Sequence variants of a minibinder against a glucose-specific IIA component

The target was the glucose-specific IIA component of the phosphotransferase system (PTS) of Latilactobacillus, a system that couples sugar uptake to phosphorylation. Its binding site combined an apolar patch with neighboring histidines and acidic side chains, and the binder was a 79-residue minibinder. All structures were computed, and every effect on binding should be read as a prediction drawn from them rather than a measurement.

Target sequence, possibly a single domain of the protein: MKLFSKRKQPVTLNLQAITNGEIMPLEAVADEVFSAKMMGDGYAIQPTDNSIYAPVAGTISSVFPTKHALGITTDDGLELLIHIGLDTVELAGQPFNVLVNEGDIVKVDQPLVDVDFAAITTAGKGTTSMVIITNMAAIKTLTPPNEQTVQHGDLVQTISM

Starting binder sequence: QRNHGRKLFDIEAFTEDEVTLRDVKTGKMVTVSVIKFMASLPSESRLKFEKLKSEGKAEGVIFNPTVGRLLTVEEAEAL

Co-folded model of the target and the binder:
Amino acid sequence: MKLFSKRKQPVTLNLQAITNGEIMPLEAVADEVFSAKMMGDGYAIQPTDNSIYAPVAGTISSVFPTKHALGITTDDGLELLIHIGLDTVELAGQPFNVLVNEGDIVKVDQPLVDVDFAAITTAGKGTTSMVIITNMAAIKTLTPPNEQTVQHGDLVQTISM
Amino acid sequence: QRNHGRKLFDIEAFTEDEVTLRDVKTGKMVTVSVIKFMASLPSESRLKFEKLKSEGKAEGVIFNPTVGRLLTVEEAEAL
């Protein structure tokens, strides 16, 4: 047994709120696949603001063609999906003004997307948005997302890797 | 009109972790993760895909990336 083990010093990452709004657990999302955590664990938010901000620093790994979702990969290998609204893929990108490109390096709380949430609601779609860890096998722990009112950049969850 | 040159794919193959899509016009294939593929679908199509995948019956279902939908042949013809 080594006197000190570097393997026991976890990398800790914080997930910040991607917008102003009401934090809720994924189990409460009105979408069966997301609420069953079939795509991973994380948090949901009911937005009160029209901008989406980076929940972590990292690299934009994808911008979906319909602009309703983005991928971020951190330097520590955490892989995130940001999914804006419910069934918003069907809106063909219309509510979304994406401010970044695939391959861009972003800072935590950097603006990523301007979102016309009123247009989403008018189209009959839910505005609940999600931050999902898509590689749960890479993490050891994830704190539960306590229901709370937040502003973008507020701490929502802590990850140990 | 955008319907000329519309990109459609069919699901050529899949595993637990990956989906292979074939461009119906060119035959070009691309492989993506199941998670990324499902994030491209609305909720009813995600549920449909999961059921078809679990039953081994997802081959031949048409994917329209312009609106992020899985379509039967009948549904694609109505567009």
């Amino acid at each position: 047994m080594k006197l000190f083990s570097k393997r026991k010093q976890p990398v800790t990452l914080n997930l910040q709120a991607i917008t102003n709004g009401e934090i809720m657990p994924l189990e409460a999302v009105a979408d069966e696949v997301f609420s069953a955590k079939m795509m991973g664990d994380g948090y949901a938010i009911q937005p009160t603001d029209n901008s989406i901000y980076a929940p972590v620093a990292g690299t934009i790994s994808s911008v979906f063609p319909t602009k309703h979702a983005l991928g971020i990969t951190t330097d520590d290998g955490l892989e995130l999906l940001i999914h804006i609204g419910l069934d918003t893929v069907e809106l063909a990108g219309q509510p979304f003004n994406v401010l970044v490109n695939e391959g861009d390096i972003v800072k935590v709380d950097q603006p990523l997307v301007d979102v016309d949430f009123a247009a989403i609601t008018t189209a009959g779609k839910g505005t609940t948005s999600m931050v999902i860890i898509t590689n749960m096998a890479a993490i050891k722990t994830l704190t539960p997302p306590n229901e709370q009112t937040v502003q973008h950049g507020d701490l929502v969850q802590t990850i140990s890797m | 009109q955008r319907n000329h040159g519309r990109k459609l794919f069919d699901i050529e193959a899949f595993t637990e972790d990956e989906v292979t899509l074939r461009d119906v016009k060119t035959g070009k294939m691309v492989t993506v993760s199941v998670i990324k593929f499902m994030a491209s679908l609305p909720s009813e199509s995600r549920l449909k895909f999961e059921k078809l995948k679990s039953e081994g019956k997802a081959e031949g279902v048409i994917f329209n990336p312009t609106v992020g939908r899985l379509l039967t042949v009948e549904e694609a013809e109505a567009l």

The target's apolar patch included Val33, Phe34, Met38, Met39, Phe64 and Leu81, with Asp31, Glu32, Asp87 and Glu90 nearby. The binder's first helix laid Ile35, Lys36, Met38, Ala39 and Ser40 against this patch, Pro42 made contact from the following loop, and the second helix contributed Ser43, Arg46 and Glu50. Each candidate was made from, and compared with, the best design so far, termed the parent sequence.

1. Taken together, R46K and L47P appeared to disfavor binding in the prediction. In the binder's second helix, Arg46 had formed a salt bridge with target Asp31 and rested against Val33 and Phe34, whereas binder Leu47 had only grazed the target. The candidate could not be placed reliably. Lysine keeps the charge but lacks arginine's flat guanidinium group, and proline tends to disrupt helices, so either mutation could have been responsible.

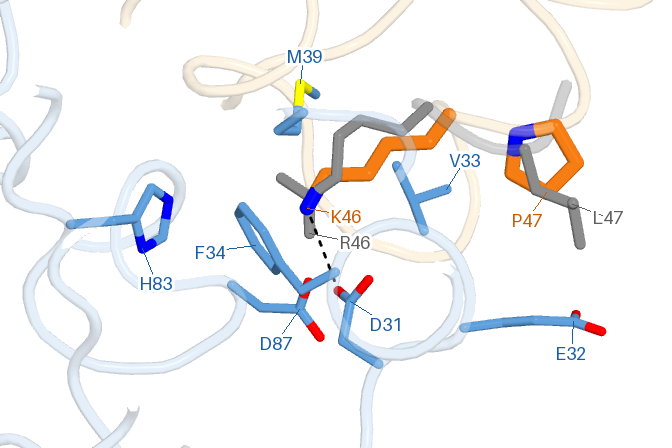
R46K and L47P near target Asp31, Val33 and Phe34, with old side chains in gray, new ones in orange and target residues in blue. Only one of the repeated predictions is pictured each time, with dashes for its possible hydrogen bonds; the text goes by what most predictions agree on, which may be fewer bonds.

2. Judged against the parent sequence, L47K with T66Q conferred no appreciable change in predicted binding, and neither was retained. Lys47 still brushed target Glu32 but no longer Val33. In a binder loop, Gln66 added target Val89 to faint contacts with target Thr66 and Ala92, while binder Met38 lost its packing against target Met39. Both mutated positions seemed peripheral enough to accept long polar side chains.

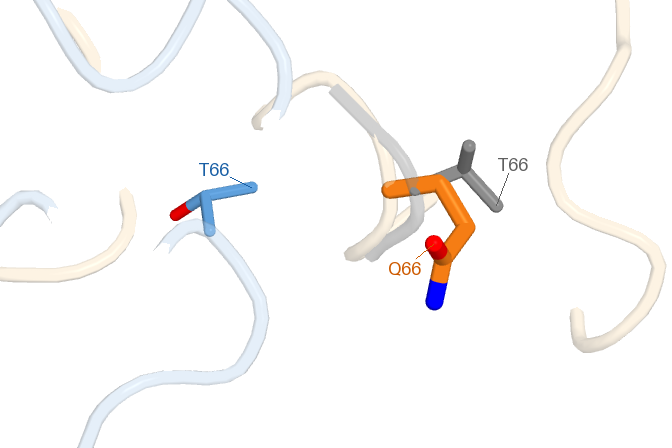
The binder mutation T66Q beside target Thr66.

3. The modeled effect of S43E with T66M was to weaken binding. Ser43, at the start of the second helix, had hydrogen-bonded to target Asp87 through both backbone and side chain. No dependable pose emerged, but glutamate would remove the hydroxyl and bring a negative charge close to that aspartate. This was a plausible cause, although a contribution from methionine at the marginal loop position could not be excluded.

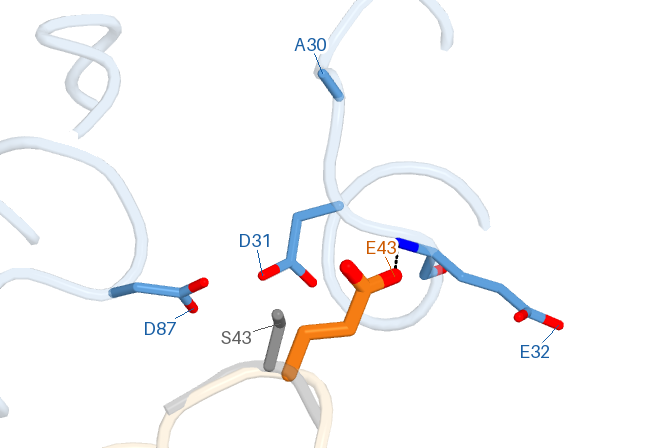
S43E with target Asp31, Glu32 and Asp87.

4. For the candidate carrying L41G and E50K, the predicted affinity declined. Leu41, in the loop between the helices, had lightly touched target Val89, and Glu50 had lain against target Met38. The new arrangement was too uncertain for contacts to be assigned. Glycine may have loosened the loop, or the charge reversal may have unsettled the second helix.

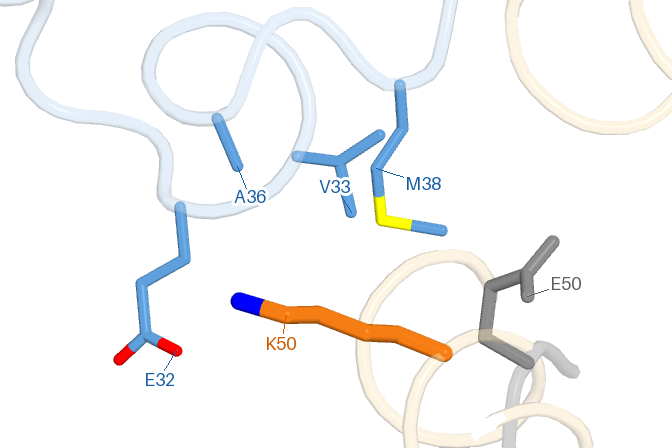
E50K with target Glu32, Val33 and Met38.

5. Taken on its own, A39R appeared to disfavor modeled binding. Ala39 had nestled against target Phe64 and Leu81, with its backbone hydrogen-bonded to target His68. The arginine candidate had no well-defined binding mode, possibly because a long, charged side chain is difficult to accommodate in such apolar surroundings.

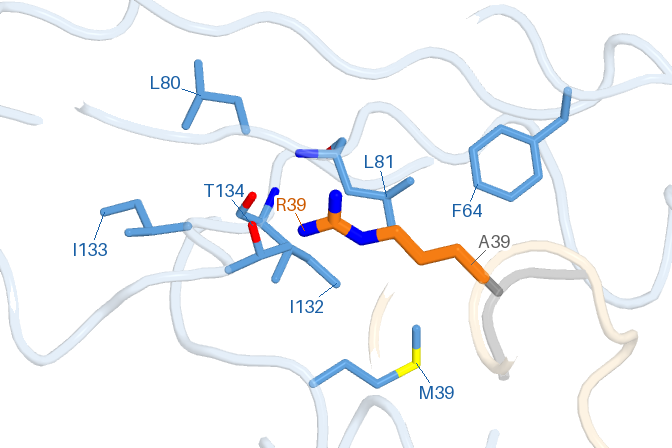
A39R, laid onto the parent's pose, among target Met39, Phe64, Leu81 and Ile132.

6. Relative to the parent sequence, S40Y with E50M conferred essentially no change in computed binding. In the first helix, Tyr40 kept the contact with target Phe64 and extended to target Pro65. Met50 lay against target Met38 as glutamate had, and binder Met38 gained a contact with target Val33. The added apolar contact brought no evident advantage, and the parent was kept.

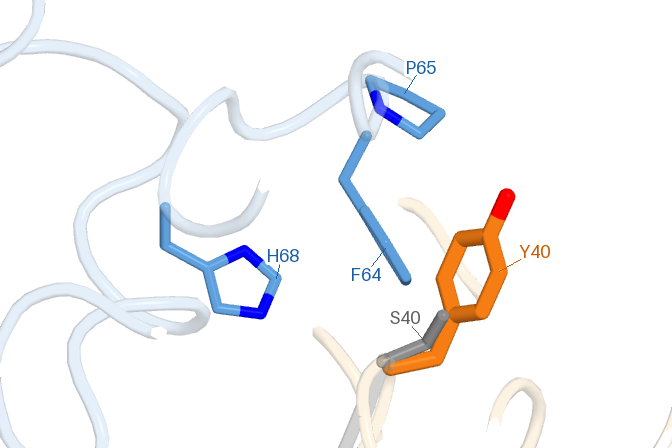
S40Y beside target Phe64, Pro65 and His68.

7. The mutation A39F left predicted binding much as it was. Phenylalanine preserved alanine's contacts and also reached target Phe34, Met39, His83 and Ile132, while binder Arg46 gained packing against target Met39. The site therefore seemed able to house an aromatic ring, although the contacts did not explain why filling it brought no gain. Alanine was retained.

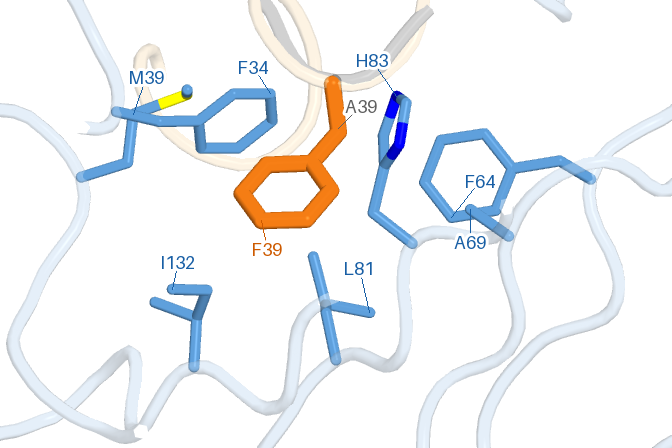
A39F among target Phe34, Met39, Phe64, Leu81, His83 and Ile132.

8. For the candidate combining A39Y and R46M, the expected affinity fell. No trustworthy complex was obtained. Tyrosine would carry a hydroxyl into the apolar site that had accepted phenylalanine, and methionine could not reproduce the salt bridge from Arg46 to target Asp31. Either change, or both, might have accounted for the loss.

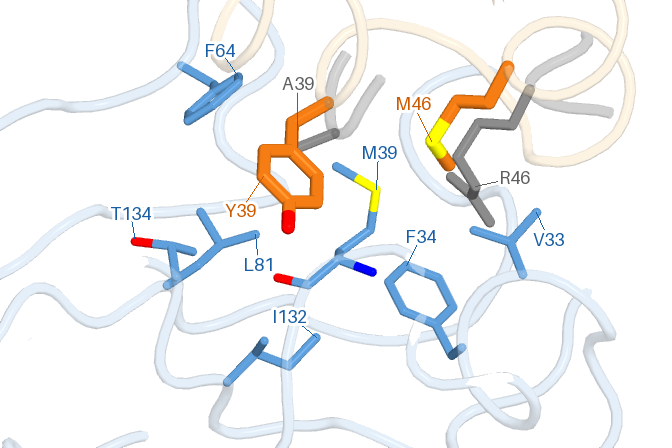
A39Y and R46M with target Val33, Phe34, Met39, Phe64 and Leu81.

9. In isolation, R69K appeared to be binding-neutral in the prediction and was not adopted. Arg69, on a binder strand, had made only glancing contact with target Glu90, and lysine made no persistent contact with the target. There was presumably little interaction to lose.

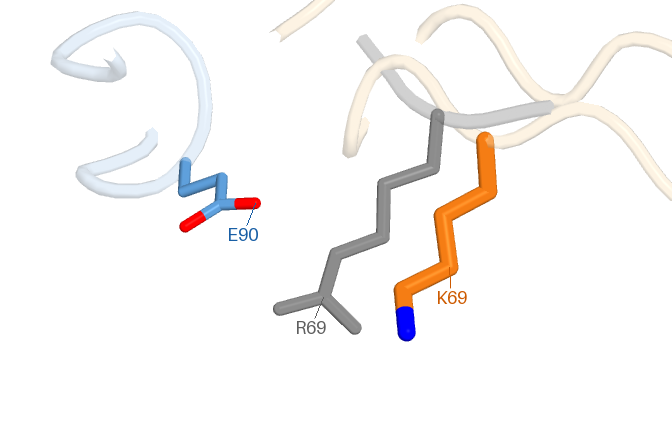
R69K near target Glu90.

10. Judged against the parent sequence, P42N conferred greatly improved predicted binding. Pro42, in the loop between the helices, had packed against target Asp87, Val89 and Glu90. Asparagine confined its packing to Glu90 and formed a hydrogen bond with it. Proline cannot donate a hydrogen bond, so the amide probably suited this acidic edge better despite touching less of it. This candidate became the parent sequence.

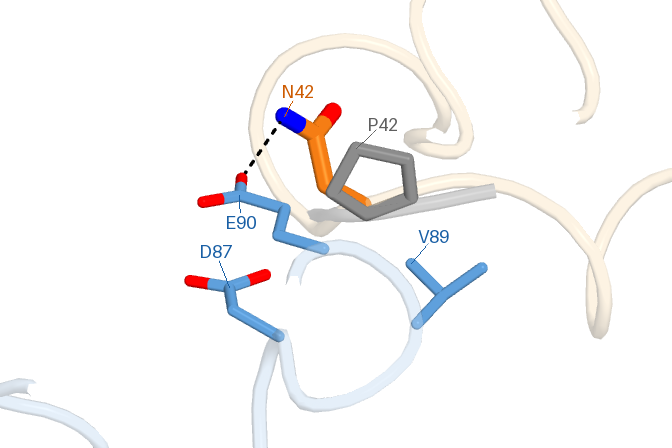
P42N with target Asp87, Val89 and Glu90.

11. The computed effect of A39S with N42L was to weaken binding severely. Ser39 kept alanine's contacts but placed a hydroxyl in apolar surroundings. Leu42 gave up the hydrogen bond to target Glu90 and packed against the same residues as proline had, and a new salt bridge from binder Arg69 to Glu90 did not compensate. The result was consistent with a need for a donor at binder position 42, although the serine may have shared responsibility.

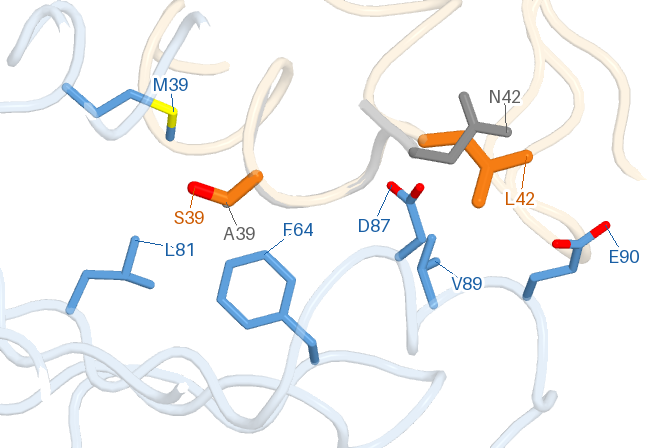
A39S and N42L with target Phe64, Leu81, Asp87, Val89 and Glu90.

12. For the candidate carrying P65Q and R69K, the predicted affinity improved greatly. In a binder loop, Pro65 had only skimmed target Thr66 and Val89, whereas Gln65 settled against the target's own Pro65. Arg69 had no stable target contact in this parent, but Lys69 packed against target Glu90, where its charge was plausibly welcome. R69K alone had been neutral in the starting sequence, which hinted at a role for glutamine, but the differing backgrounds prevented assigning credit. Both mutations joined Asn42 in the parent sequence.

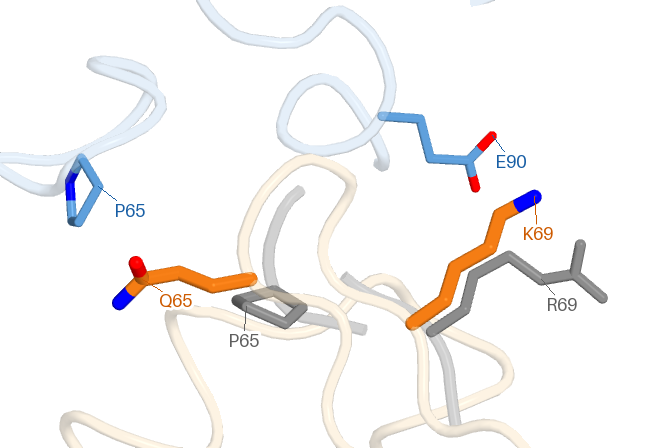
The binder mutations P65Q and R69K with target Pro65 and Glu90.

13. Taken on its own, A39E appeared to disfavor modeled binding strongly. Glutamate kept the contacts with target Phe64, Leu81 and His68 and added one with target Met39, against which binder Ile35 no longer packed. The likely penalty was that of withdrawing a carboxylate from water into an apolar site without a compensating charge.

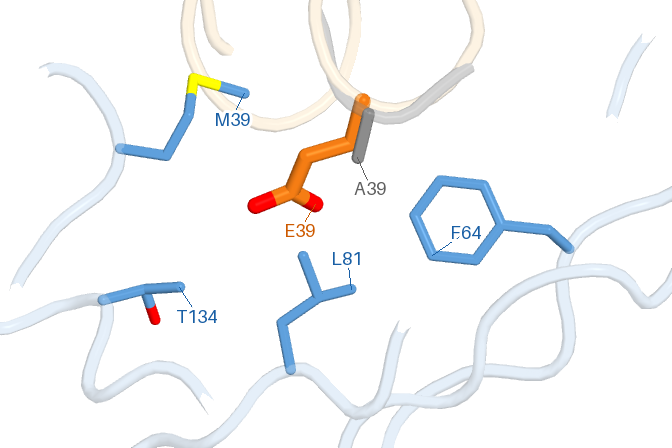
A39E among target Met39, Phe64, Leu81 and Thr134.

14. Compared with the parent sequence, A58Y conferred no real change in expected binding and was not carried forward. Neither alanine nor tyrosine at this loop position engaged the target consistently, so the ring probably lay outside the interface.

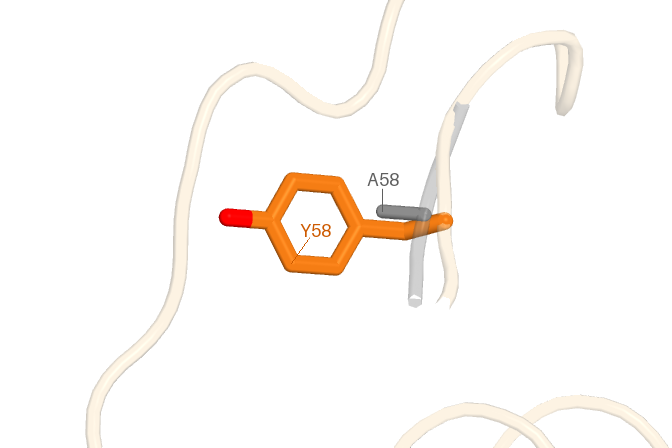
A58Y, with no target residue close enough to be drawn.

15. The predicted effect of L41Y with K69N was to weaken binding sharply. In the parent, the loop residue Leu41 had scarcely reached target Val89, while Lys69 had rested on target Glu90. The candidate could not be positioned with confidence. Asparagine removed length and positive charge near Glu90, and tyrosine may have distorted the loop between the helices, but these effects were not separable.

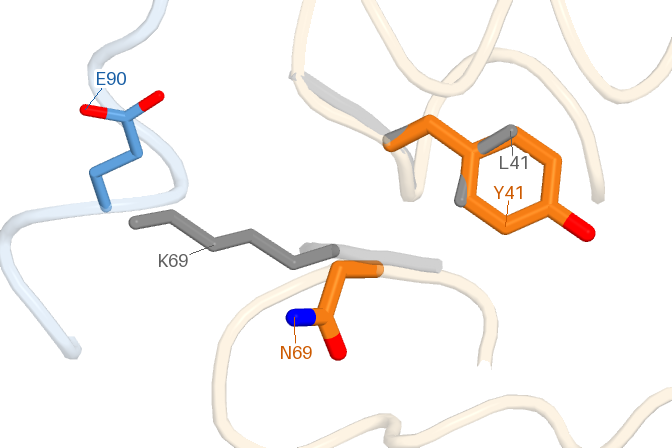
L41Y and K69N with target Glu90.

16. For the A39L candidate, the computed affinity declined. Leucine kept alanine's contacts and added target Phe34 and Met39, but binder Ser40 lost its packing against target Phe64, as did binder Leu47 against target Glu32. Size alone was an unlikely explanation, since phenylalanine had been tolerated in an earlier parent. The branched side chain may instead have fitted less well and shifted the surrounding interface.

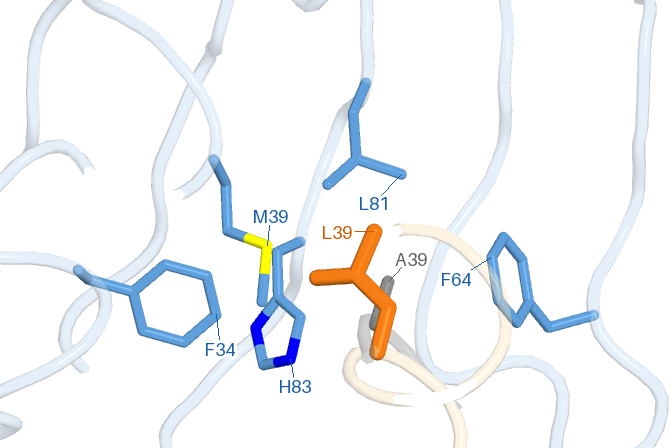
A39L among target Phe34, Met39, Phe64, Leu81 and His83.

17. Taken together, R6H and E50L appeared to favor binding in the prediction, and both were retained. Binder position 6, in a loop, had no lasting target contact before or after. Leu50 packed against target Met38 as glutamate had, while binder Leu47 lost its packing against target Glu32. Leucine is a reasonable partner for methionine, but the apolar E50M had brought no gain alongside S40Y, and an indirect effect of His6 remained possible.

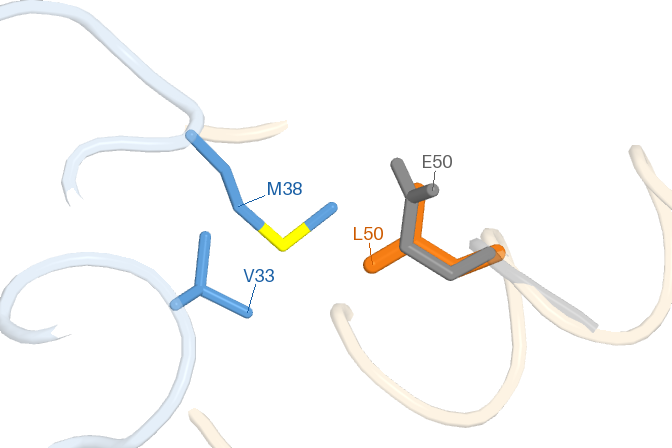
E50L beside target Val33 and Met38.

The best design overall was candidate 17, which differed from the start by R6H, P42N, E50L, P65Q and R69K. It was predicted to bind far better than the starting sequence, and its interface was modeled with confidence.

Final binder sequence: QRNHGHKLFDIEAFTEDEVTLRDVKTGKMVTVSVIKFMASLNSESRLKFLKLKSEGKAEGVIFNQTVGKLLTVEEAEAL

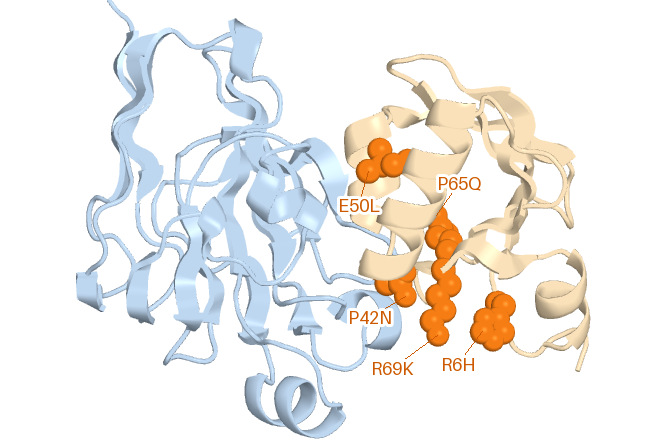
The whole final complex, with the target in pale blue, the binder in pale orange and the side chains that differ from the start as orange spheres.

The predictions favored a binder that covered the target's apolar patch and offered hydrogen-bond donors or positive charge to the adjacent acids. On the patch, binder Ile35 and Met38 met target Met39, binder Lys36 and Ser40 met target Phe64, and binder Leu50 met target Met38. No replacement surpassed binder Ala39 against target Phe64 and Leu81, and only phenylalanine matched it. Among the polar contacts, binder Ser43 paired with target Asp87, Arg46 with target Asp31, and Asn42 with target Glu90, this asparagine being the only gain traced to a single mutation. Binder Gln65 and Lys69, favored as a pair, extended the interface over target Pro65 and Glu90, and binder Val67 also packed against that glutamate.

The predictions disfavored charged side chains or leucine at binder position 39. On the less direct evidence of paired mutations, they also argued against proline in the second helix, an acid facing target Asp87, and replacement of binder Leu41, Asn42 or Arg46. Additional contacts did not by themselves improve predicted binding, which appeared to depend more on matching each side chain to the chemistry and shape of the surface it faced.